# Side-chain recognition between a minibinder and a DUF6896 protein

The target is a DUF6896 domain-containing protein from Sphingobacteriaceae.

Target sequence: MKKIEEAVIDYFEFIIGYKILIDQKGIEESSFINKGKGELGLYKYHYHGAGCRLEKEGVICEYDYLPTNDYPIKFSSWKLFEFMETNPKWKAQDYNLDDVHHSLMTLVEKKKLFLLDLNGVMFPIFQIKDIRF

Starting minibinder sequence: MDLVEVFKSMFSGQMESGIVHDIFLSESGRYVVLVVEKEDAEILKKRLERAFRTEAELYPDEEEDIAEIWVPSKASERVMERLLGSSRRLLQ

This is the structural model for those sequences.
């Protein structure tokens, strides 16, 4: 079975690929955010104010827009699960939401991820500093 | 556990984008109900079924471009209790 670290890397590399394509085309992402929906290269994008939902070749990847100049470094178990379920490489591994979450918690225990402080009973959100681990 | 608030947190992006219109508990409390765009409903239903290892019900509206997905509360709560339980273990 492939390790969850590889799935996290693939998830961020998918998003980074889109961000690089924007930069290579000389596009200000703010102009795309205002359009809402569109296509760029093989990506279909849908900006929704708090982030963006991407689709490329049937693979769905949603990220929250960060106000900083860094790449997205936060993700939820659900967003990673959704990416894995729509990605043939990861769907073949048969991770369910439980498997994804517990694998990520193992990384938290190993201090490779941070589990963000949850106020009350909220869906878990994880953070990394660098996609290379 | 406030199961509806957990689901709203889980789907916060899709609620912002308008794919998910509302999330509430059925009158009996036995289902979490998601009101979603009709064109997204079947895909979301299958994703929820895989996530919670349960069968969900889909009720498309005849007039509006929306549908309801009814997910068993017991199955959802079981999975979410395991997820949140692992988080609490980290705080010990």
């Amino acid at each position: 079975m492939k390790k969850i670290e590889e799935a996290v890397i693939d998830y961020f590399e998918f998003i980074i690929g889109y961000k690089i394509l924007i930069d290579q085309k000389g596009i200000e992402e703010s102009s795309f955010i205002n359009k809402g929906k569109g296509e760029l290269g093989l990506y279909k994008y849908h900006y929704h104010g708090a982030g963006c939902r991407l689709e490329k070749e049937g693979v769905i990847c949603e990220y929250d827009y960060l106000p900083t100049n860094d790449y997205p470094i936060k993700f939820s178990s659900w967003k990673l699960f959704e990416f894995m379920e729509t990605n043939p490489k990861w769907k073949a591994q048969d991770y369910n939401l439980d498997d994804v979450h517990h694998s990520l918690m193992t990384l938290v225990e190993k201090k490779k991820l941070f589990l963000l402080d949850l106020n009350g009973v909220m869906f878990p959100i994880f953070q990394i500093k660098d996609i290379r681990f | 556990m406030d199961l509806v608030e957990v689901f709203k947190s889980m789907f916060s992006g899709q609620m912002e984008s308008g794919i998910v219109h509302d999330i509430f508990l059925s009158e009996s409390g036995r289902y979490v109900v998601l009101v979603v765009e009709k064109e997204d409903a079947e895909i979301l239903k299958k994703r929820l079924e895989r996530a919670f290892r349960t069968e969900a019900e889909l009720y498309p509206d005849e007039e509006e471009d929306i549908a309801e997905i009814w997910v068993p509360s017991k199955a959802s709560e079981r999975v979410m209790e395991r997820l949140l339980g692992s988080s609490r273990r980290l705080l010990q």

Every structure and effect described here is a computed prediction, and none rests on a measurement.

## The core of helices 2 and 3

Compared with the starting design, the Leu83 to Ile mutant is predicted to be a much stronger binder. From helix 3, either side chain rests against the target's Leu97, His101 and Phe123, but isoleucine trades a contact with Asp98 for one with Pro124. Branching closer to the backbone seems to fit this largely nonpolar patch better. The mutant becomes the parent sequence, the best design so far and the basis for further replacements.

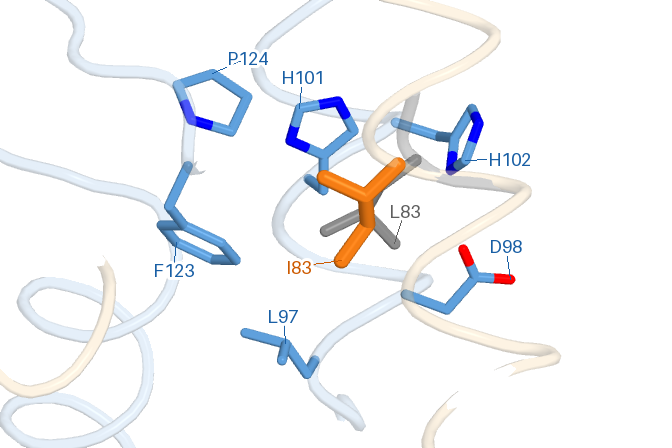
Leu83 to Ile, with the old side chain in gray, the new one in orange and target residues including Leu97, His101, Phe123 and Pro124 in blue. In every panel, a dashed line is a polar contact in that particular model; the discussion ignores those that don't recur across predictions.

Following Ile43 to Arg in helix 2, the binder is expected to hold the target more tightly. Neither residue makes a lasting target contact, so any explanation is indirect. One helical turn away, the binder's Arg47 gains a salt bridge to the target's Glu85, which may contribute. Arg43 joins the parent sequence.

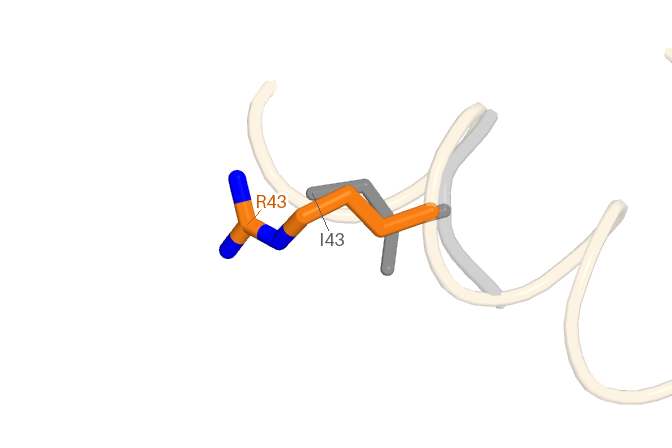
Ile43 to Arg, with no target residue near enough to be drawn.

With Leu48 to Ala in helix 2 and Met80 to Leu in helix 3, predicted affinity sinks far below that of the parent sequence. Leu80 still meets the target's Phe123, whereas Ala48 cannot reach the target's Trp78 as leucine does. The binder's Leu44 also loses that ring. Uncovering the tryptophan is a plausible cause, although the two replacements are not tested apart. Neither is kept.

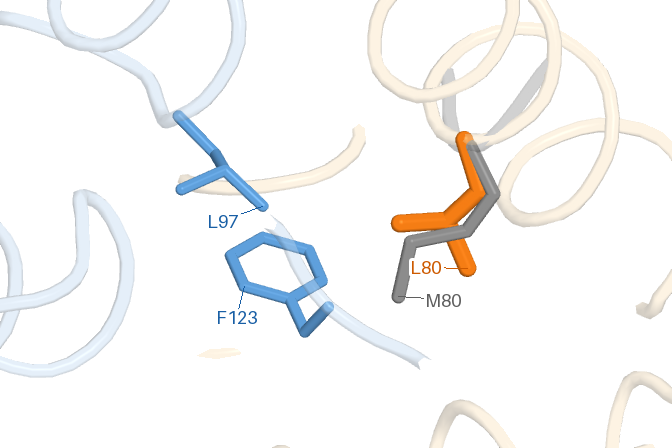
Met80 to Leu beside the target's Leu97 and Phe123.

## Helix 1 and the edges of the interface

In the models, Ser9 to Met in helix 1 together with Arg50 to Ala in helix 2 appears inconsequential for binding. Ser9 hydrogen-bonds to the backbone of the target's Met122 and Phe123, and methionine lies against those residues instead. Ala50 gives up salt bridges to the target's Glu85 and Asp94. Either these polar links are worth little, or gains offset their loss. The parent sequence stands.

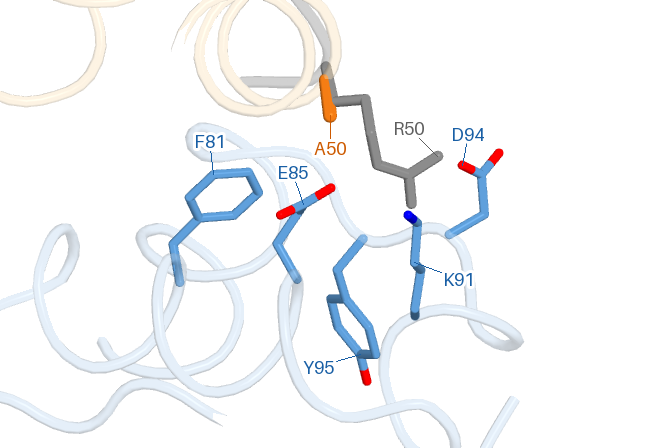
Arg50 to Ala near the target's Phe81, Glu85 and Asp94.

Against the parent sequence, the Gly13 to Asn mutant is predicted to be the weaker binder. This helix 1 glycine only grazes the target's His48 and Glu62. Asparagine reaches the target's Tyr65, but neighbouring contacts rearrange, and the binder's Ser9 loses its hydrogen bond to the target's Phe123. The added side chain may shift how the helix sits, and glycine is retained.

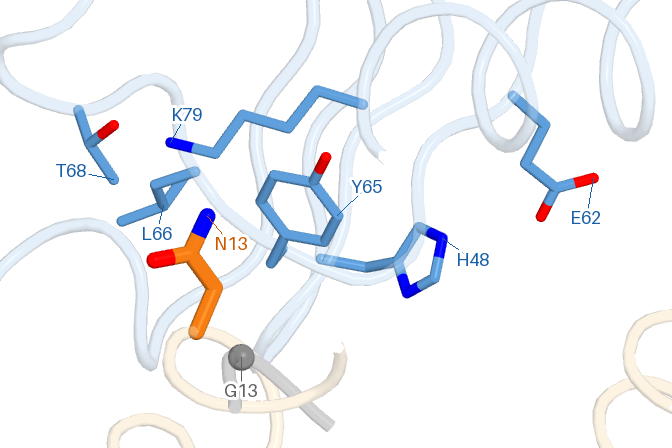
Gly13 to Asn among the target's His48, Glu62 and Tyr65.

After Met10 to Gln in helix 1 and Leu91 to Met in helix 3, the binder is expected to bind far less tightly. Gln10 keeps the contact with the target's Phe123 but loses Trp78, as do the binder's Leu44 and Arg47. Met91 adds the target's Leu116 to existing contacts with Leu115 and Asp117. A polar amide may be a poor substitute for methionine between two aromatic rings, though its share of the loss is unknown. Both replacements are dropped.

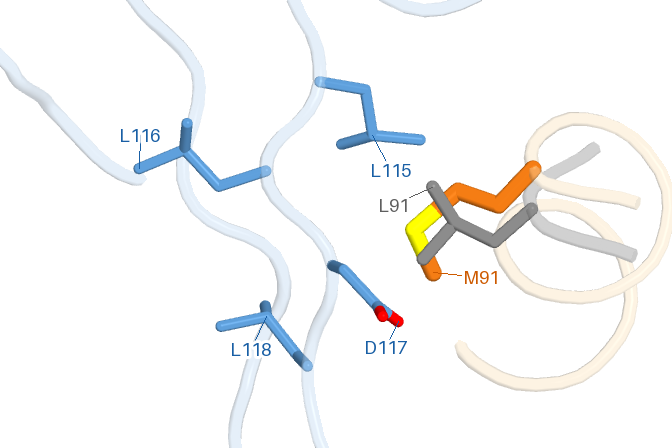
Leu91 to Met alongside the target's Leu115, Leu116 and Asp117.

The modelled affinity of the Ser87 to Thr mutant falls below that of the parent sequence. Threonine preserves this helix 3 position's contact with the target's Pro124, touches Leu115 and hydrogen-bonds to His101. However, the binder's Ile83 loses the target's Phe123, and the binder's Leu44 and Leu48 lose the target's Trp78. The extra methyl group may buy local contacts at the expense of central packing. Serine stays.

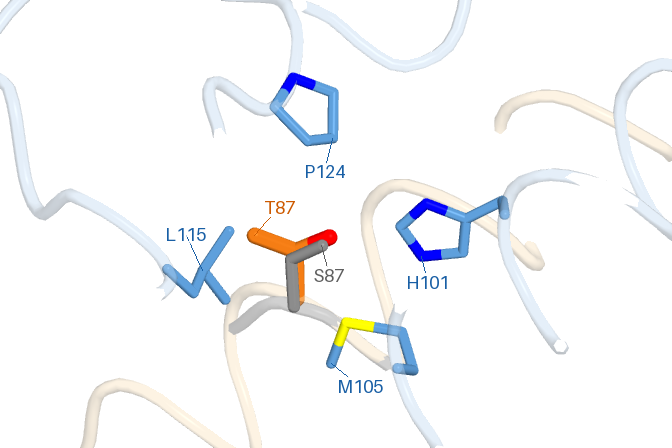
Ser87 to Thr facing the target's His101, Leu115 and Pro124.

Arg50 to Tyr appears to make little difference to predicted binding. The salt bridges to the target's Glu85 and Asp94 disappear, while the ring settles against Phe81 and Glu85. As with the mutant carrying alanine here, the result suggests that a positive charge is dispensable. The parent sequence keeps arginine.

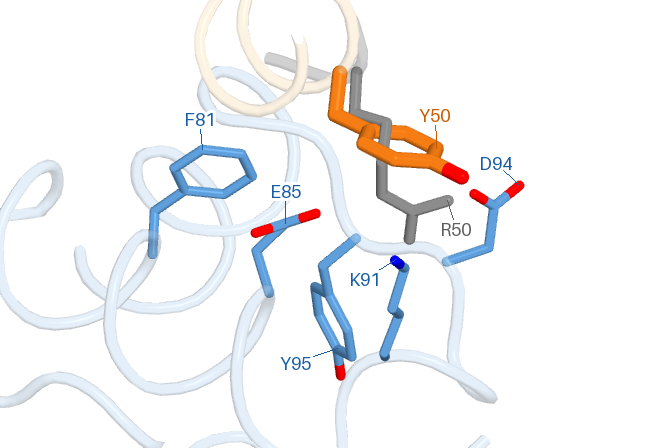
Arg50 to Tyr with the target's Phe81, Glu85 and Asp94.

## Helix 3 and the surface around the target's Asp98

Relative to the parent sequence, the mutant combining Phe52 to Met in helix 2 with Arg82 to Met in helix 3 is computed to be the weaker binder. Met52 lacks the phenylalanine's contact with the target's Leu97. Met82 touches the target's Asp98 and His102 but, being uncharged, cannot reproduce the salt bridge to Asp98. Either loss could be responsible, and the pair is set aside.

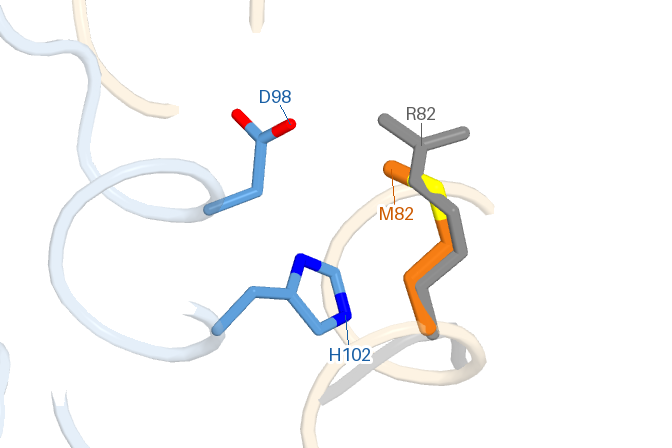
Arg82 to Met opposite the target's Asp98 and His102.

Following Val79 to Leu in helix 3, binding is predicted to be much looser. Valine only brushes the target's Asp98, while leucine presses on both Leu97 and Asp98. Contacts disappear in the other two helices, including that between the binder's Leu44 and the target's Trp78. The longer side chain may act as a wedge between the proteins. Valine remains.

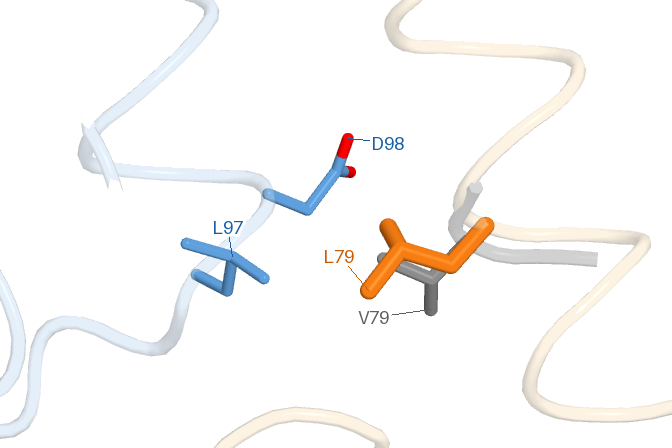
Val79 to Leu next to the target's Leu97 and Asp98.

The computed affinity of the Ile83 to Lys mutant drops far below that of the parent sequence. The mutant cannot be placed reliably on the target, so its contacts are unknown. Isoleucine sits among the target's Leu97, His101, Phe123 and Pro124, where a charged amino group would presumably shed water with little compensation. Isoleucine is retained.

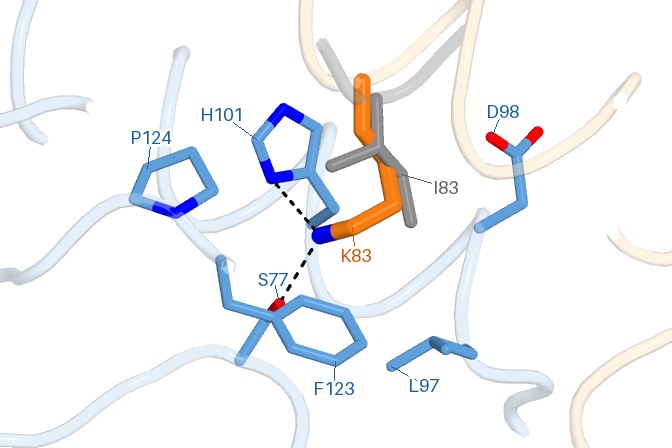
Ile83 to Lys amid the target's Leu97, His101, Phe123 and Pro124.

Arg82 to His with Ser87 to Phe, both in helix 3, appears highly detrimental to modelled binding. His82 exchanges the salt bridge to the target's Asp98 for hydrogen bonds to Asp98 and His102. Phe87 keeps the target's Pro124 and adds Leu115, while several helix 1 contacts rearrange. Crowding at position 87 would agree with the threonine result, but the lost salt bridge may matter too. Neither replacement is adopted.

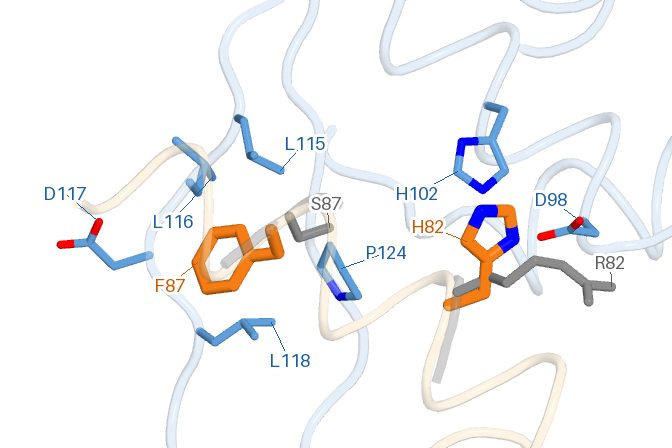
Arg82 to His and Ser87 to Phe with the target's Asp98, His102, Leu115 and Pro124.

The Ser87 to Ala mutant is predicted to be about as good a binder as the parent sequence. Alanine touches the target's Pro124 just as serine does. Considered alongside threonine and phenylalanine, it suggests that small size matters more here than a hydroxyl group. The parent sequence is unchanged.

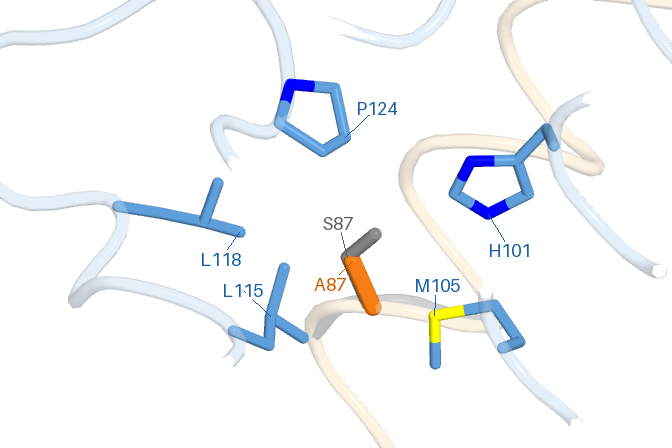
Ser87 to Ala near the target's His101, Leu115 and Pro124.

## The surroundings of the target's Trp78 and the flanks of helix 3

After Leu44 to Ile in helix 2, the binder is expected to grip the target far less tightly. Leucine lies against the target's Trp78, whereas its isomer finds no stable partner. Branching near the backbone may shorten its reach or disturb the helix. The lost contact is probably not the whole cause, since it also disappears without penalty in the mutant carrying Met9 and Ala50. Leucine is kept.

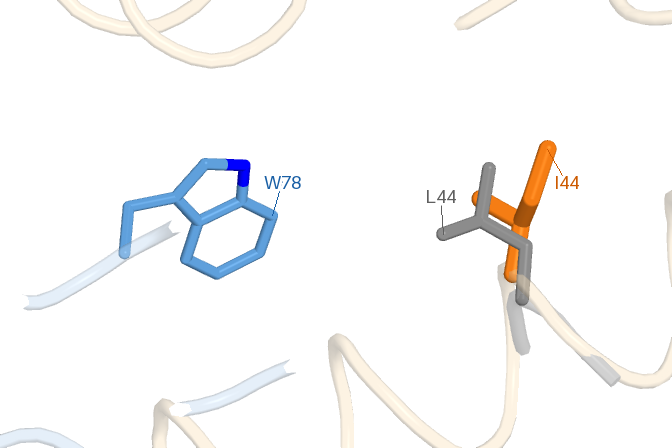
Leu44 to Ile beside the target's Trp78.

For the Val79 to Tyr mutant, predicted affinity lies far below that of the parent sequence. Tyrosine makes fuller contact with the target's Asp98, but the binder's Ser9 parts from the target's Met122 and Phe123. Both an aliphatic and an aromatic enlargement thus fare badly, which points to limited room. Valine again stays.

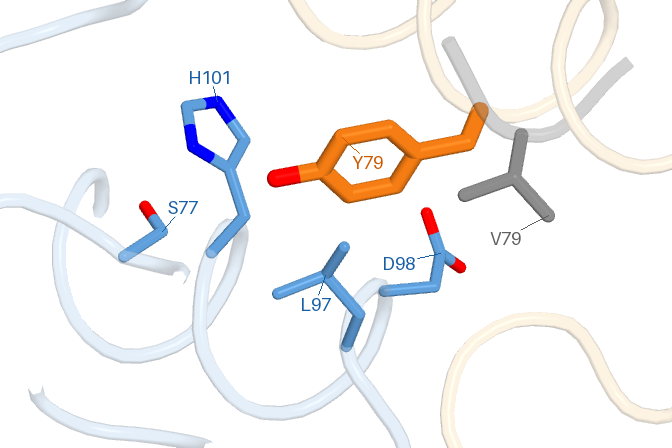
Val79 to Tyr among the target's Ser77, Leu97, Asp98 and His101.

Arg47 to Lys in helix 2, paired with Leu84 to Tyr in helix 3, appears very harmful to computed binding. Arginine spans the target's Trp78, Phe81, Glu82 and Glu85, forming salt bridges with both glutamates, while the shorter lysine retains only Trp78 and Glu82. Tyr84 keeps the target's Pro124 and adds Leu118, Gly120 and a hydrogen bond to the Met122 backbone. Reduced reach at one position or added bulk at the other could explain the result. Both replacements are discarded.

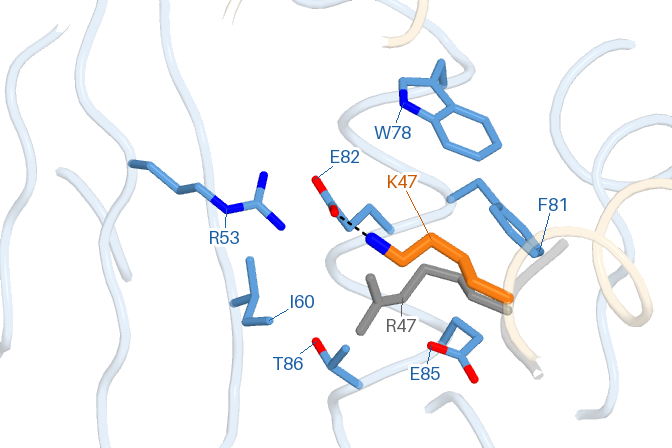
Arg47 to Lys facing the target's Trp78, Phe81, Glu82 and Glu85.

Versus the parent sequence, the mutant with Phe11 to Leu in helix 1 and Leu90 to Ala in helix 3 is predicted to be the stronger binder. Leu11 rests on the target's Trp78, as phenylalanine does. Leu90 lies against the target's Met105 and Val108, whereas alanine merely skims Met105 and Leu115. The contacts do not explain the gain, although smaller side chains might let the helices settle more easily. Neither replacement can be credited alone, and both enter the parent sequence.

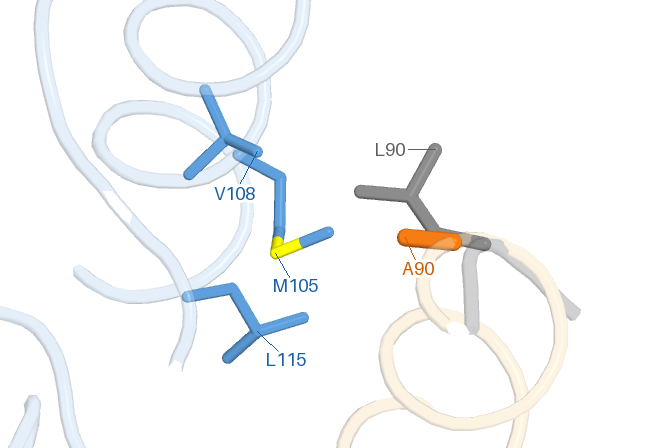
Leu90 to Ala opposite the target's Met105, Val108 and Leu115.

## The charged rim

Following Asp2 to Glu in the N-terminal loop and Glu5 to Asp in helix 1, the binder is expected to bind about as tightly as the parent sequence. Position 2 still skirts the target's Met122, and position 5 still leans on it. With charge and contacts conserved, side-chain length seems to matter little. The pair is not carried forward.

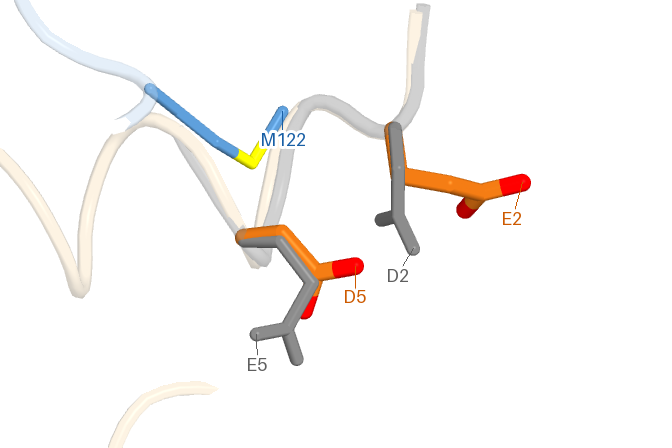
Asp2 to Glu and Glu5 to Asp near the target's Met122.

The modelled affinity of the Arg50 to Lys mutant sinks below that of the parent sequence. Lysine keeps the salt bridge to the target's Glu85 but loses the one to Asp94, and it hydrogen-bonds to the backbone of Lys91 and Gln93 in place of Tyr95. The binder's Glu16 also loses a hydrogen bond to the target's His48. Because the alanine and tyrosine mutants of an earlier parent sequence tolerate losing the Asp94 bridge, the contacts leave this decline unexplained. Arginine is retained.

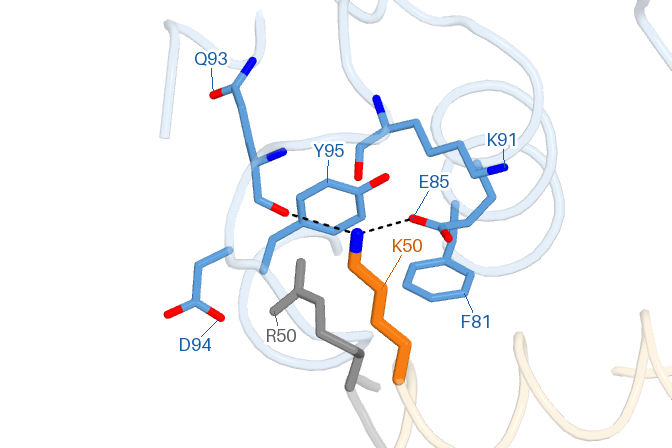
Arg50 to Lys with the target's Glu85, Lys91, Gln93, Asp94 and Tyr95.

## The interface as a whole

The best design carries Leu83 to Ile, Ile43 to Arg, Phe11 to Leu and Leu90 to Ala. It is predicted to bind far more strongly than the starting design, and its interface is modelled with confidence.

Final sequence: MDLVEVFKSMLSGQMESGIVHDIFLSESGRYVVLVVEKEDAERLKKRLERAFRTEAELYPDEEEDIAEIWVPSKASERVMERILGSSRRALQ

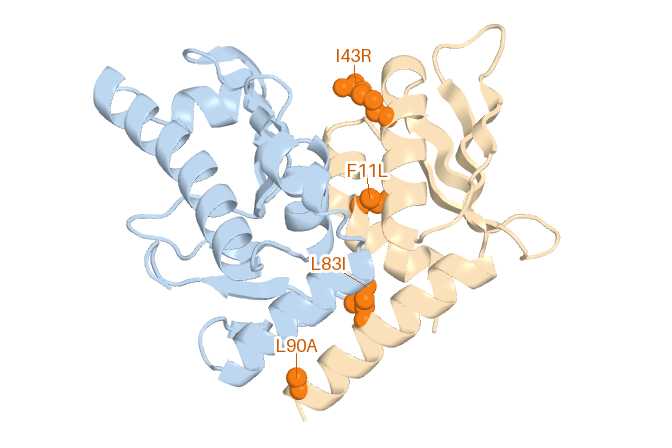
The whole final complex, with the target in pale blue, the binder in pale orange and the side chains that differ from the start as orange spheres.

The predictions favor closely fitted nonpolar side chains on two target patches. The binder's Met10, Leu11, Leu44 and Leu48 cover the target's Trp78, and the binder's Ile83 fills the site formed by the target's Leu97, His101, Phe123 and Pro124. Shape counts even between isomers, with isoleucine preferred at binder position 83 and leucine at 44.

Around these patches, the favored design sets the binder's Arg47 and Arg82 against the target's Glu82 and Asp98, and the binder's Phe52 against the target's Leu97, although these three positions are varied only in double mutants. Arginine is also favored at binder position 43 despite having no direct partner, while position 50 accepts tyrosine but fares worse with lysine.

Along the binder's helix 3, the predictions favor modest size: valine at 79, serine or alanine at 87 and, in combination with Leu11, alanine at 90. They argue against a lysine at 83, extra bulk at 79 or 87, an asparagine in place of Gly13, and probably polar or very short side chains at 10 and 48. Against this target, a new local contact is often a poor trade when it unsettles the packing elsewhere.